Interviewer: What is the target, and where is its binding site?

Designer: It is a DUF1064 domain-containing protein from Oscillatoriales. The site is largely helical, with some strand and loop residues, and rich in arginine and lysine. All structures and binding effects here are computed, not measured.

Interviewer: The target sequence is: MMINKYHAKGQYYDGHYFGSTLEAKVYHLLKKYDDRLLVHPQLTLVNGKKPWRPITWKPDFYSPVFNQYIEVKGALTTEFKFKMQLINYLNPGMIEDIWFVTRNRSYRWQGIYLMNIDEFQRHLKTQEFKVNRRTSTREKSTL

The starting antibody Fv, numbered sequentially along each chain, is: VH: QITLKESGPTLVKPTQTLTLTCTFSGFSLSTPGIGVSWIRQPPGKALEWLASINRDDEKYYNPSLKSRLTVTKDTSKNQVVLTMTNMDPVDTATYYCARDKKGNLNYWGQGTLVTVSS VL: DIQMTQSPSSLSTSVGDRVTITCRASQDILPAVAWYQQKPGKAPKLLIYDALFLRSGVASRFSGSGSGTDFTFTISSLQPEDVATYFCQQNLDDHYTFGQGTKLEIK

The predicted pose of the binder on its target:
Amino acid sequence: MMINKYHAKGQYYDGHYFGSTLEAKVYHLLKKYDDRLLVHPQLTLVNGKKPWRPITWKPDFYSPVFNQYIEVKGALTTEFKFKMQLINYLNPGMIEDIWFVTRNRSYRWQGIYLMNIDEFQRHLKTQEFKVNRRTSTREKSTL
Amino acid sequence: QITLKESGPTLVKPTQTLTLTCTFSGFSLSTPGIGVSWIRQPPGKALEWLASINRDDEKYYNPSLKSRLTVTKDTSKNQVVLTMTNMDPVDTATYYCARDKKGNLNYWGQGTLVTVSS
Amino acid sequence: DIQMTQSPSSLSTSVGDRVTITCRASQDILPAVAWYQQKPGKAPKLLIYDALFLRSGVASRFSGSGSGTDFTFTISSLQPEDVATYFCQQNLDDHYTFGQGTKLEIK
Repeated sequence: MMINKYHAKGQYYDGHYFGSTLEAKVYHLLKKYDDRLLVHPQLTLVNGKKPWRPITWKPDFYSPVFNQYIEVKGALTTEFKFKMQLINYLNPGMIEDIWFVTRNRSYRWQGIYLMNIDEFQRHLKTQEFKVNRRTSTREKSTL
Repeated sequence: QITLKESGPTLVKPTQTLTLTCTFSGFSLSTPGIGVSWIRQPPGKALEWLASINRDDEKYYNPSLKSRLTVTKDTSKNQVVLTMTNMDPVDTATYYCARDKKGNLNYWGQGTLVTVSS
Repeated sequence: DIQMTQSPSSLSTSVGDRVTITCRASQDILPAVAWYQQKPGKAPKLLIYDALFLRSGVASRFSGSGSGTDFTFTISSLQPEDVATYFCQQNLDDHYTFGQGTKLEIK
């Protein structure tokens, strides 16, 4: 049993390690909609320059179907707050490419809306409807 | 750094065809989930969506106007073109193009006023 | 087409007041609503997307709520620079529609 700093128990699914029950639940929800879901992708926020390493960010997921990063947070750590502030400074539009999921109740932090798991599940149904509706009703160009 | 700009005639006679070009920079229509939409606004009136086009050349038109509208793109030139036939004085409006992300119009051009008058 | 009924059509209030603008959709549109601010002579600016989410760079006094058919846009404490016309937009289907707008003024 692995216990991280949030007192969560780690779990393995499909060859991926999840550090919390919340993260694993979000994985299973997303997997229902996107079989190409990326787990723990890494993005470079600031390039490195010797002797300084790059500043990177590892969201919990990226969904190609929704074209969205997903960040699962049981608690807003100092590191999370710093990286969100850095993202907002460097590339303000990128915040819009991130869905934030939290444990108990939905809330706002500095304009960022964090959805609890039940609201996130409803959100995914809405987003799937928008994706599938556009696919089924759109006029496609033929070659 | 994302910008869009509408260009085309500002005066059109009734029955003529309007052709507007949206030239944009800072993004590409080769990006997944991104499109361009056309919206118009008669002076002092509400916004009215006209048409959209996306990476996959999928086109959407306002049903009340669809017989009069055509939207096309040239991805290599970062351009989208709107054509609207049989113009009438009630079509006098400011015409905008906007970057469309899943229906959310997050960047707009400055708009161009098109007046339809004899 | 999905109709968006926005109210009030105009509103005059004081700096510091809480402002509430509502939109009602003619059918369930889930949280597929955006809110735009338009100042005179300018293009609209997206403030809120998917009913709840604040666009990056937009002041935190702006917020949105609602789902289904009833949606609310709120300014927690009105500032002089918030004088504008506000529009809601549904984008659930492939035929976007806008509310008729709310003109906000300061007394």

What does light-chain D50Y do?

Designer: Predicted binding is far weaker. The CDR-L2 aspartate hydrogen-bonds to target Q127 and forms a salt bridge with target K130. Tyrosine yields no reliable pose, so I can only infer that lost charge or added bulk is responsible. The starting design remains the incumbent, our best so far.

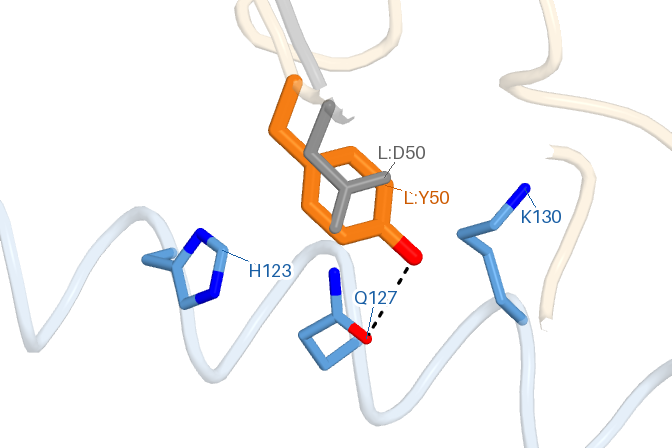
Light-chain D50Y with target H123, Q127 and K130, showing the old side chain in gray, the new in orange and target residues in blue. Throughout, dashed lines are the polar contacts of just the one model drawn; the text follows the consensus of the predictions, so the two can differ.

Interviewer: And light-chain L54A?

Designer: It ranks about the same and is not kept. Leucine rests against target G111, while alanine only grazes target R108 and G111, suggesting that this packing contributes little.

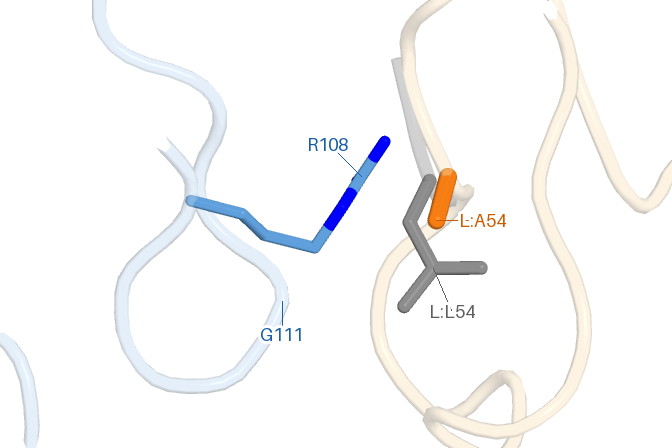
Light-chain L54A with target R108 and G111.

Interviewer: What about light-chain L52F with L54N?

Designer: Predicted affinity is higher, making this candidate the incumbent. Phenylalanine preserves the backbone hydrogen bond to target R108 and the packing against Y113, and also reaches target E119. The asparagine makes scant contact. As the pose shifts, light-chain D94 gains a salt bridge to target R133, and light-chain R55 loses its bridge to target E96. The ring's broader surface may help, but neither change is tested alone.

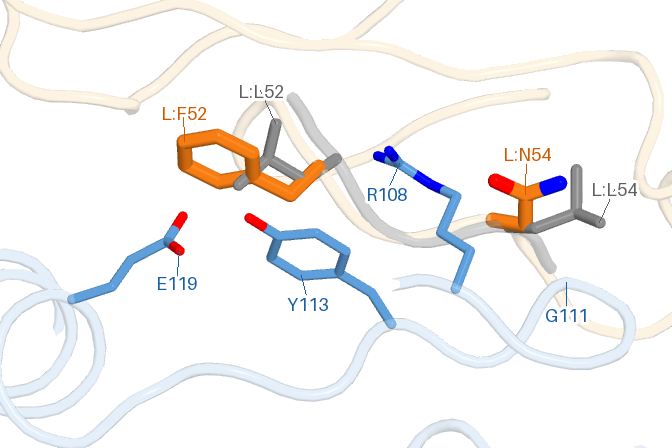
Light-chain L52F and L54N with target R108, G111, Y113 and E119.

Interviewer: How does heavy-chain E58N with light-chain R55K fare?

Designer: Computed binding goes up, and both carry forward. In CDR-H2, the glutamate only skims target R134 to S136, whereas asparagine, whose amide can donate a hydrogen bond, makes one to the R134 backbone. Light-chain position 55 hardly meets target E96 either way.

The pose moves again, adding hydrogen bonds from heavy-chain K102 to target Q127 and from the light-chain N91 backbone to target R134. Light-chain S56 switches its hydrogen bond from target P92 to E96. The credit cannot be divided between the changes.

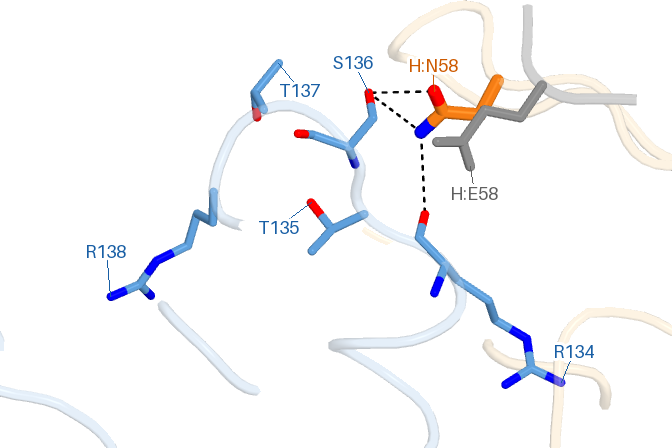
Heavy-chain E58N with target R134 through R138.

Interviewer: What happens with light-chain D94L?

Designer: Predicted affinity is essentially unchanged, so aspartate stays. In CDR-L3, leucine lies against target R133 and R134, which aspartate only brushes. Target R134 also gains a hydrogen bond with light-chain Y96 but loses one with light-chain D93, so the effects may cancel.

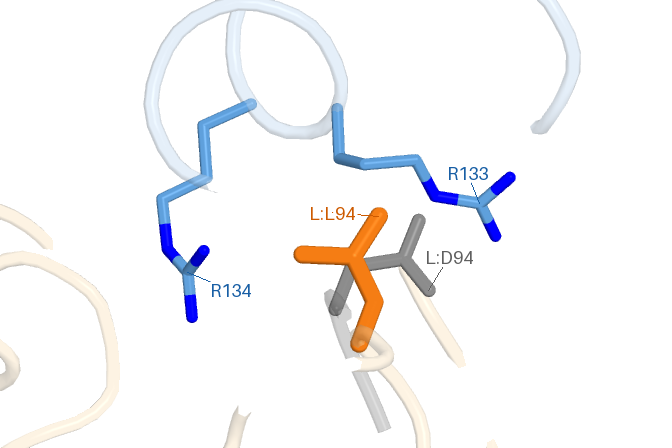
Light-chain D94L with target R133 and R134.

Interviewer: And light-chain Y49N?

Designer: This candidate is a poorer predicted binder and is dropped. The framework tyrosine leans on target E96, while the shorter asparagine finds no lasting contact. Hydrogen bonds elsewhere to target Q127 and R134 give way to others with P92 and R133. The ring may help position the wider interface.

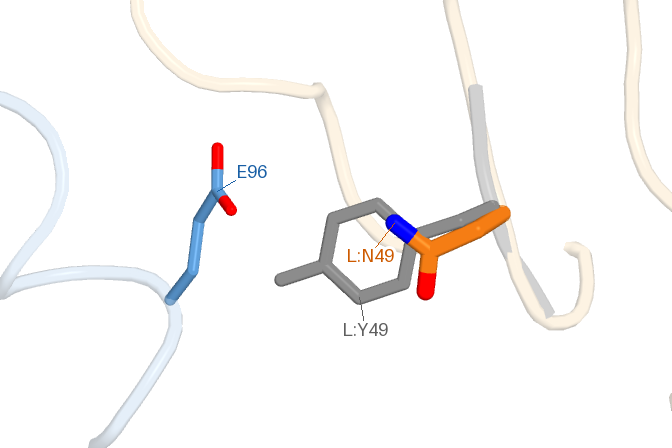
Light-chain Y49N with target E96.

Interviewer: What about light-chain K55R with D93S?

Designer: It ranks lower, and the incumbent stands. Light-chain position 55 still scarcely reaches target E96, while the backbone hydrogen bond at light-chain position 93 moves from target R134 to R133. Heavy-chain K102 and light-chain N91 lose their bonds to target Q127 and R134, respectively, and new contacts from light-chain S56 and Y96 apparently do not compensate. Either change could be responsible.

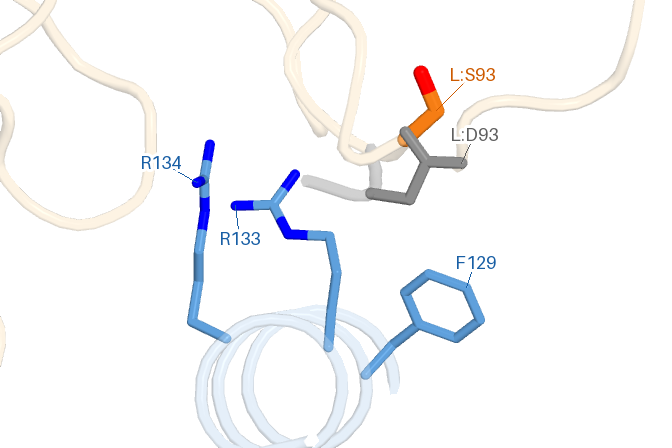
Light-chain D93S with target F129, R133 and R134.

Interviewer: How does light-chain N54P compare?

Designer: Computed binding is about level, so asparagine remains. It only grazes target G111, whereas proline settles against target R108. That arginine trades a backbone hydrogen bond with light-chain G64 for one with F62, and light-chain S56 loses its bond to target E96, perhaps offsetting the added packing.

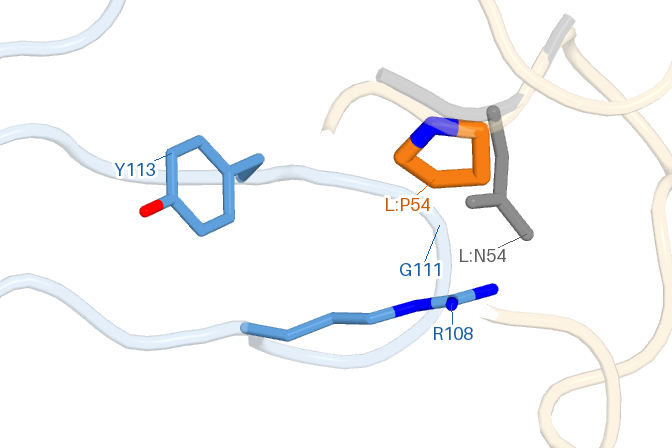
Light-chain N54P with target R108, G111 and Y113.

Interviewer: And light-chain P31K?

Designer: Predicted binding is stronger, giving a new incumbent. The CDR-L1 proline contacts only target T126. Lysine keeps that contact and adds a backbone hydrogen bond to it, plausibly through the amide hydrogen that proline lacks. It also forms a salt bridge with target E119 and lies along target R122, though this brings two positive charges close.

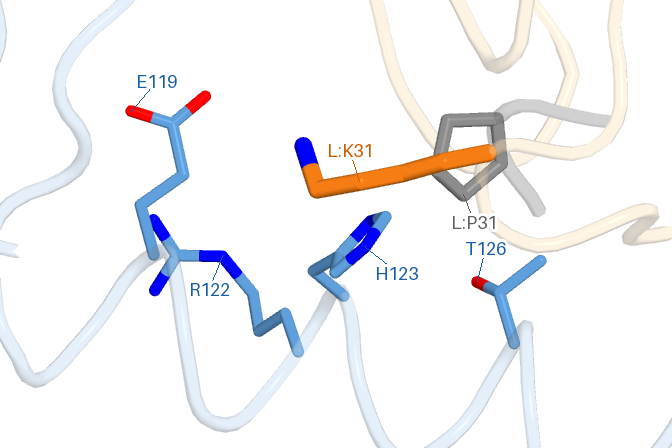
Light-chain P31K with target E119, R122, H123 and T126.

Interviewer: What does light-chain K31L do there?

Designer: It ranks higher than lysine and carries forward. Leucine gives up the salt bridge but retains the backbone hydrogen bond, and nestles against target H123 as well as R122 and T126. Broader packing and relief from charge repulsion probably outweigh the lost bridge.

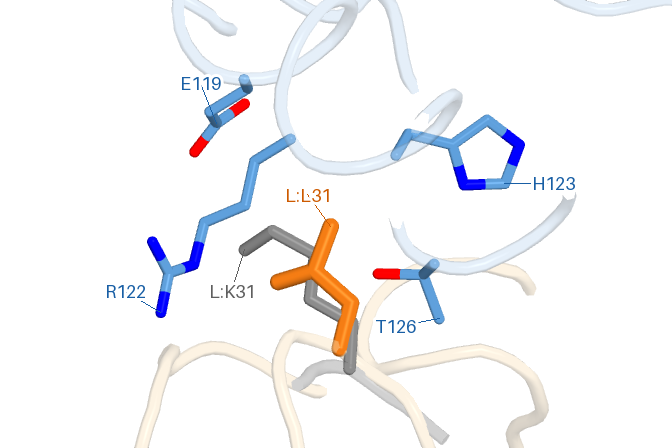
Light-chain K31L with target E119, R122, H123 and T126.

Interviewer: What about heavy-chain D100E with light-chain V33L?

Designer: Predicted affinity holds about steady, and neither is adopted. In CDR-H3, the longer glutamate reaches target R134 for a salt bridge, where aspartate has no stable contact. Light-chain position 33 has none with either residue. The contacts do not explain why the bridge brings no gain.

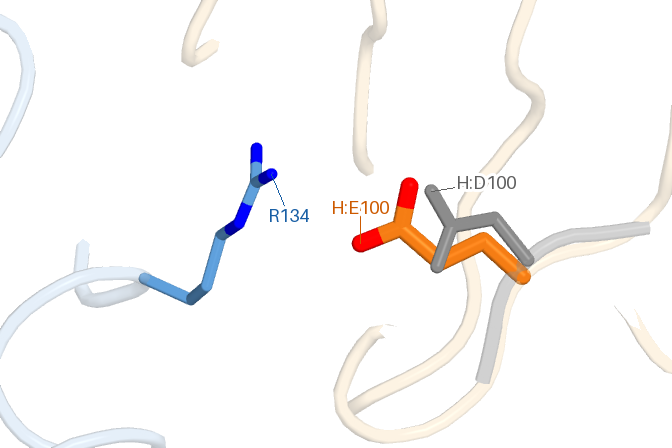
Heavy-chain D100E with target R134.

Interviewer: And heavy-chain Y60F with light-chain N54L?

Designer: This candidate ranks alongside the incumbent, which stays. Before and after, heavy-chain position 60 only brushes target R133, and light-chain position 54 only brushes target G111, so both seem peripheral. Light-chain D94 comes near the similarly charged target E139 without evident cost.

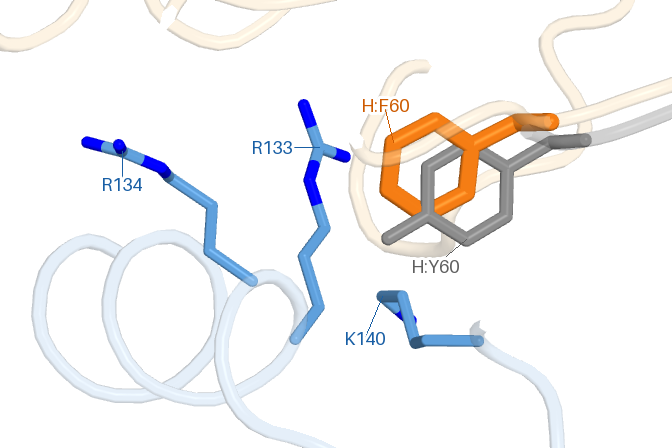
Heavy-chain Y60F with target R133, R134 and K140.

Interviewer: How does light-chain L31H fare?

Designer: It is a comparable predicted binder, so leucine is retained. Histidine keeps leucine's contacts, adding packing against target E119 and a hydrogen bond to target H123. The cost of stripping water from a polar ring may offset those additions.

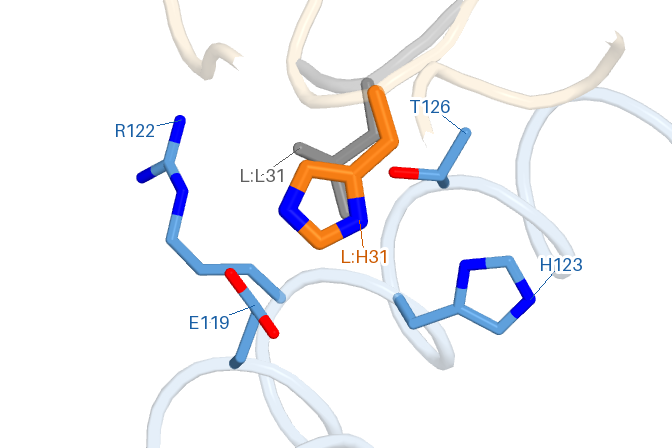
Light-chain L31H with target E119, R122, H123 and T126.

Interviewer: What happens with light-chain A32Y and F52W?

Designer: Computed binding goes down sharply, and both are discarded. Tyrosine presses against target T126 and K130, which alanine hardly reaches, and hydrogen-bonds to the T126 backbone. Tryptophan adds target M115 to phenylalanine's contacts. But the pose shifts, and despite some gains elsewhere, light-chain L31 loses its packing with target R122 and H123, while light-chain L30 moves from target K125 to F129. Added bulk at either position may displace CDR-L1.

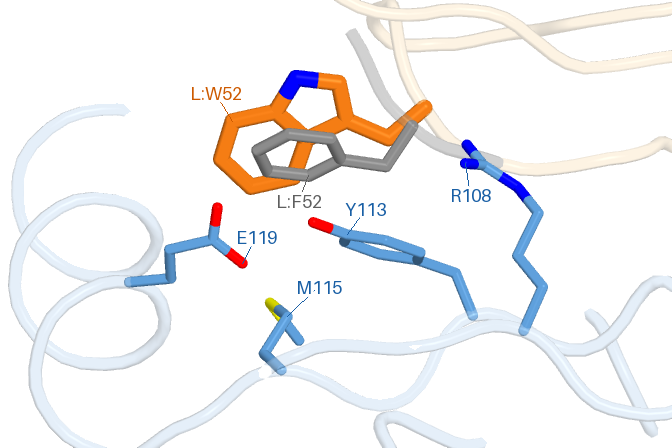
Light-chain F52W with target R108, Y113, M115 and E119.

Interviewer: And heavy-chain Y60F with light-chain D94E?

Designer: Predicted binding is much the same, so neither is kept. Phenylalanine rests on target R134, which tyrosine only skims, and glutamate moves the salt bridge from target K140 to R133, also packing there. Exchanging one basic partner for another may be an even trade.

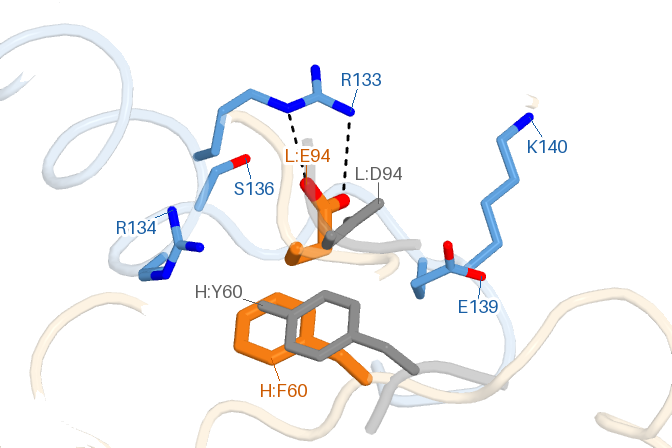
Heavy-chain Y60F and light-chain D94E with target R133, R134, S136, E139 and K140.

Interviewer: Which candidate is best overall?

Designer: The one carrying heavy-chain E58N and light-chain P31L, L52F, L54N and R55K. It ranks far higher than the start, and its interface is confidently predicted.

Its sequence is: VH: QITLKESGPTLVKPTQTLTLTCTFSGFSLSTPGIGVSWIRQPPGKALEWLASINRDDNKYYNPSLKSRLTVTKDTSKNQVVLTMTNMDPVDTATYYCARDKKGNLNYWGQGTLVTVSS VL: DIQMTQSPSSLSTSVGDRVTITCRASQDILLAVAWYQQKPGKAPKLLIYDAFFNKSGVASRFSGSGSGTDFTFTISSLQPEDVATYFCQQNLDDHYTFGQGTKLEIK

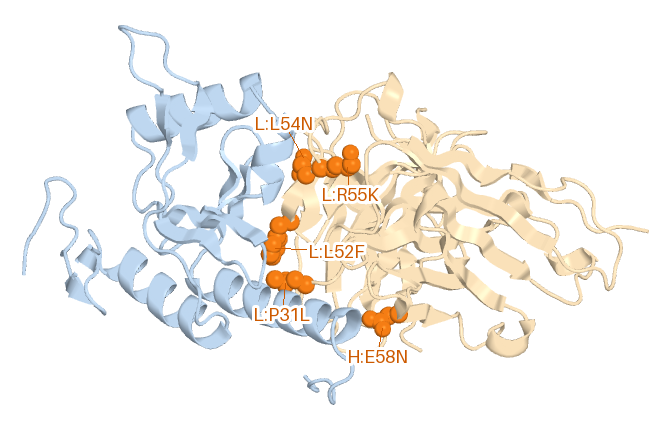
The whole final complex, with the target pale blue, the binder pale orange and side chains that differ from the start as orange spheres.

Interviewer: What does this target want from a binder?

Designer: The predictions favor an interface carried mostly by the light chain. Light-chain position 50 suits a small acid facing target Q127 and K130. Light-chain position 31 suits leucine or histidine, packing along target R122, H123 and T126 while making a backbone hydrogen bond. Aromatic light-chain Y49 covers target E96, and light-chain F52 and F53 meet target Y113, although F53 is never varied.

The favored pose also holds target R134 through hydrogen bonds from heavy-chain N54 and N58 and the light-chain N91 and D93 backbones. Light-chain positions 54 and 94 tolerate several side chains.

The predictions argue against tyrosine at light-chain position 50, asparagine at 49, arginine at 55 paired with serine at 93, and enlarging 32 and 52 together. Extra contacts alone often leave predicted affinity where it is.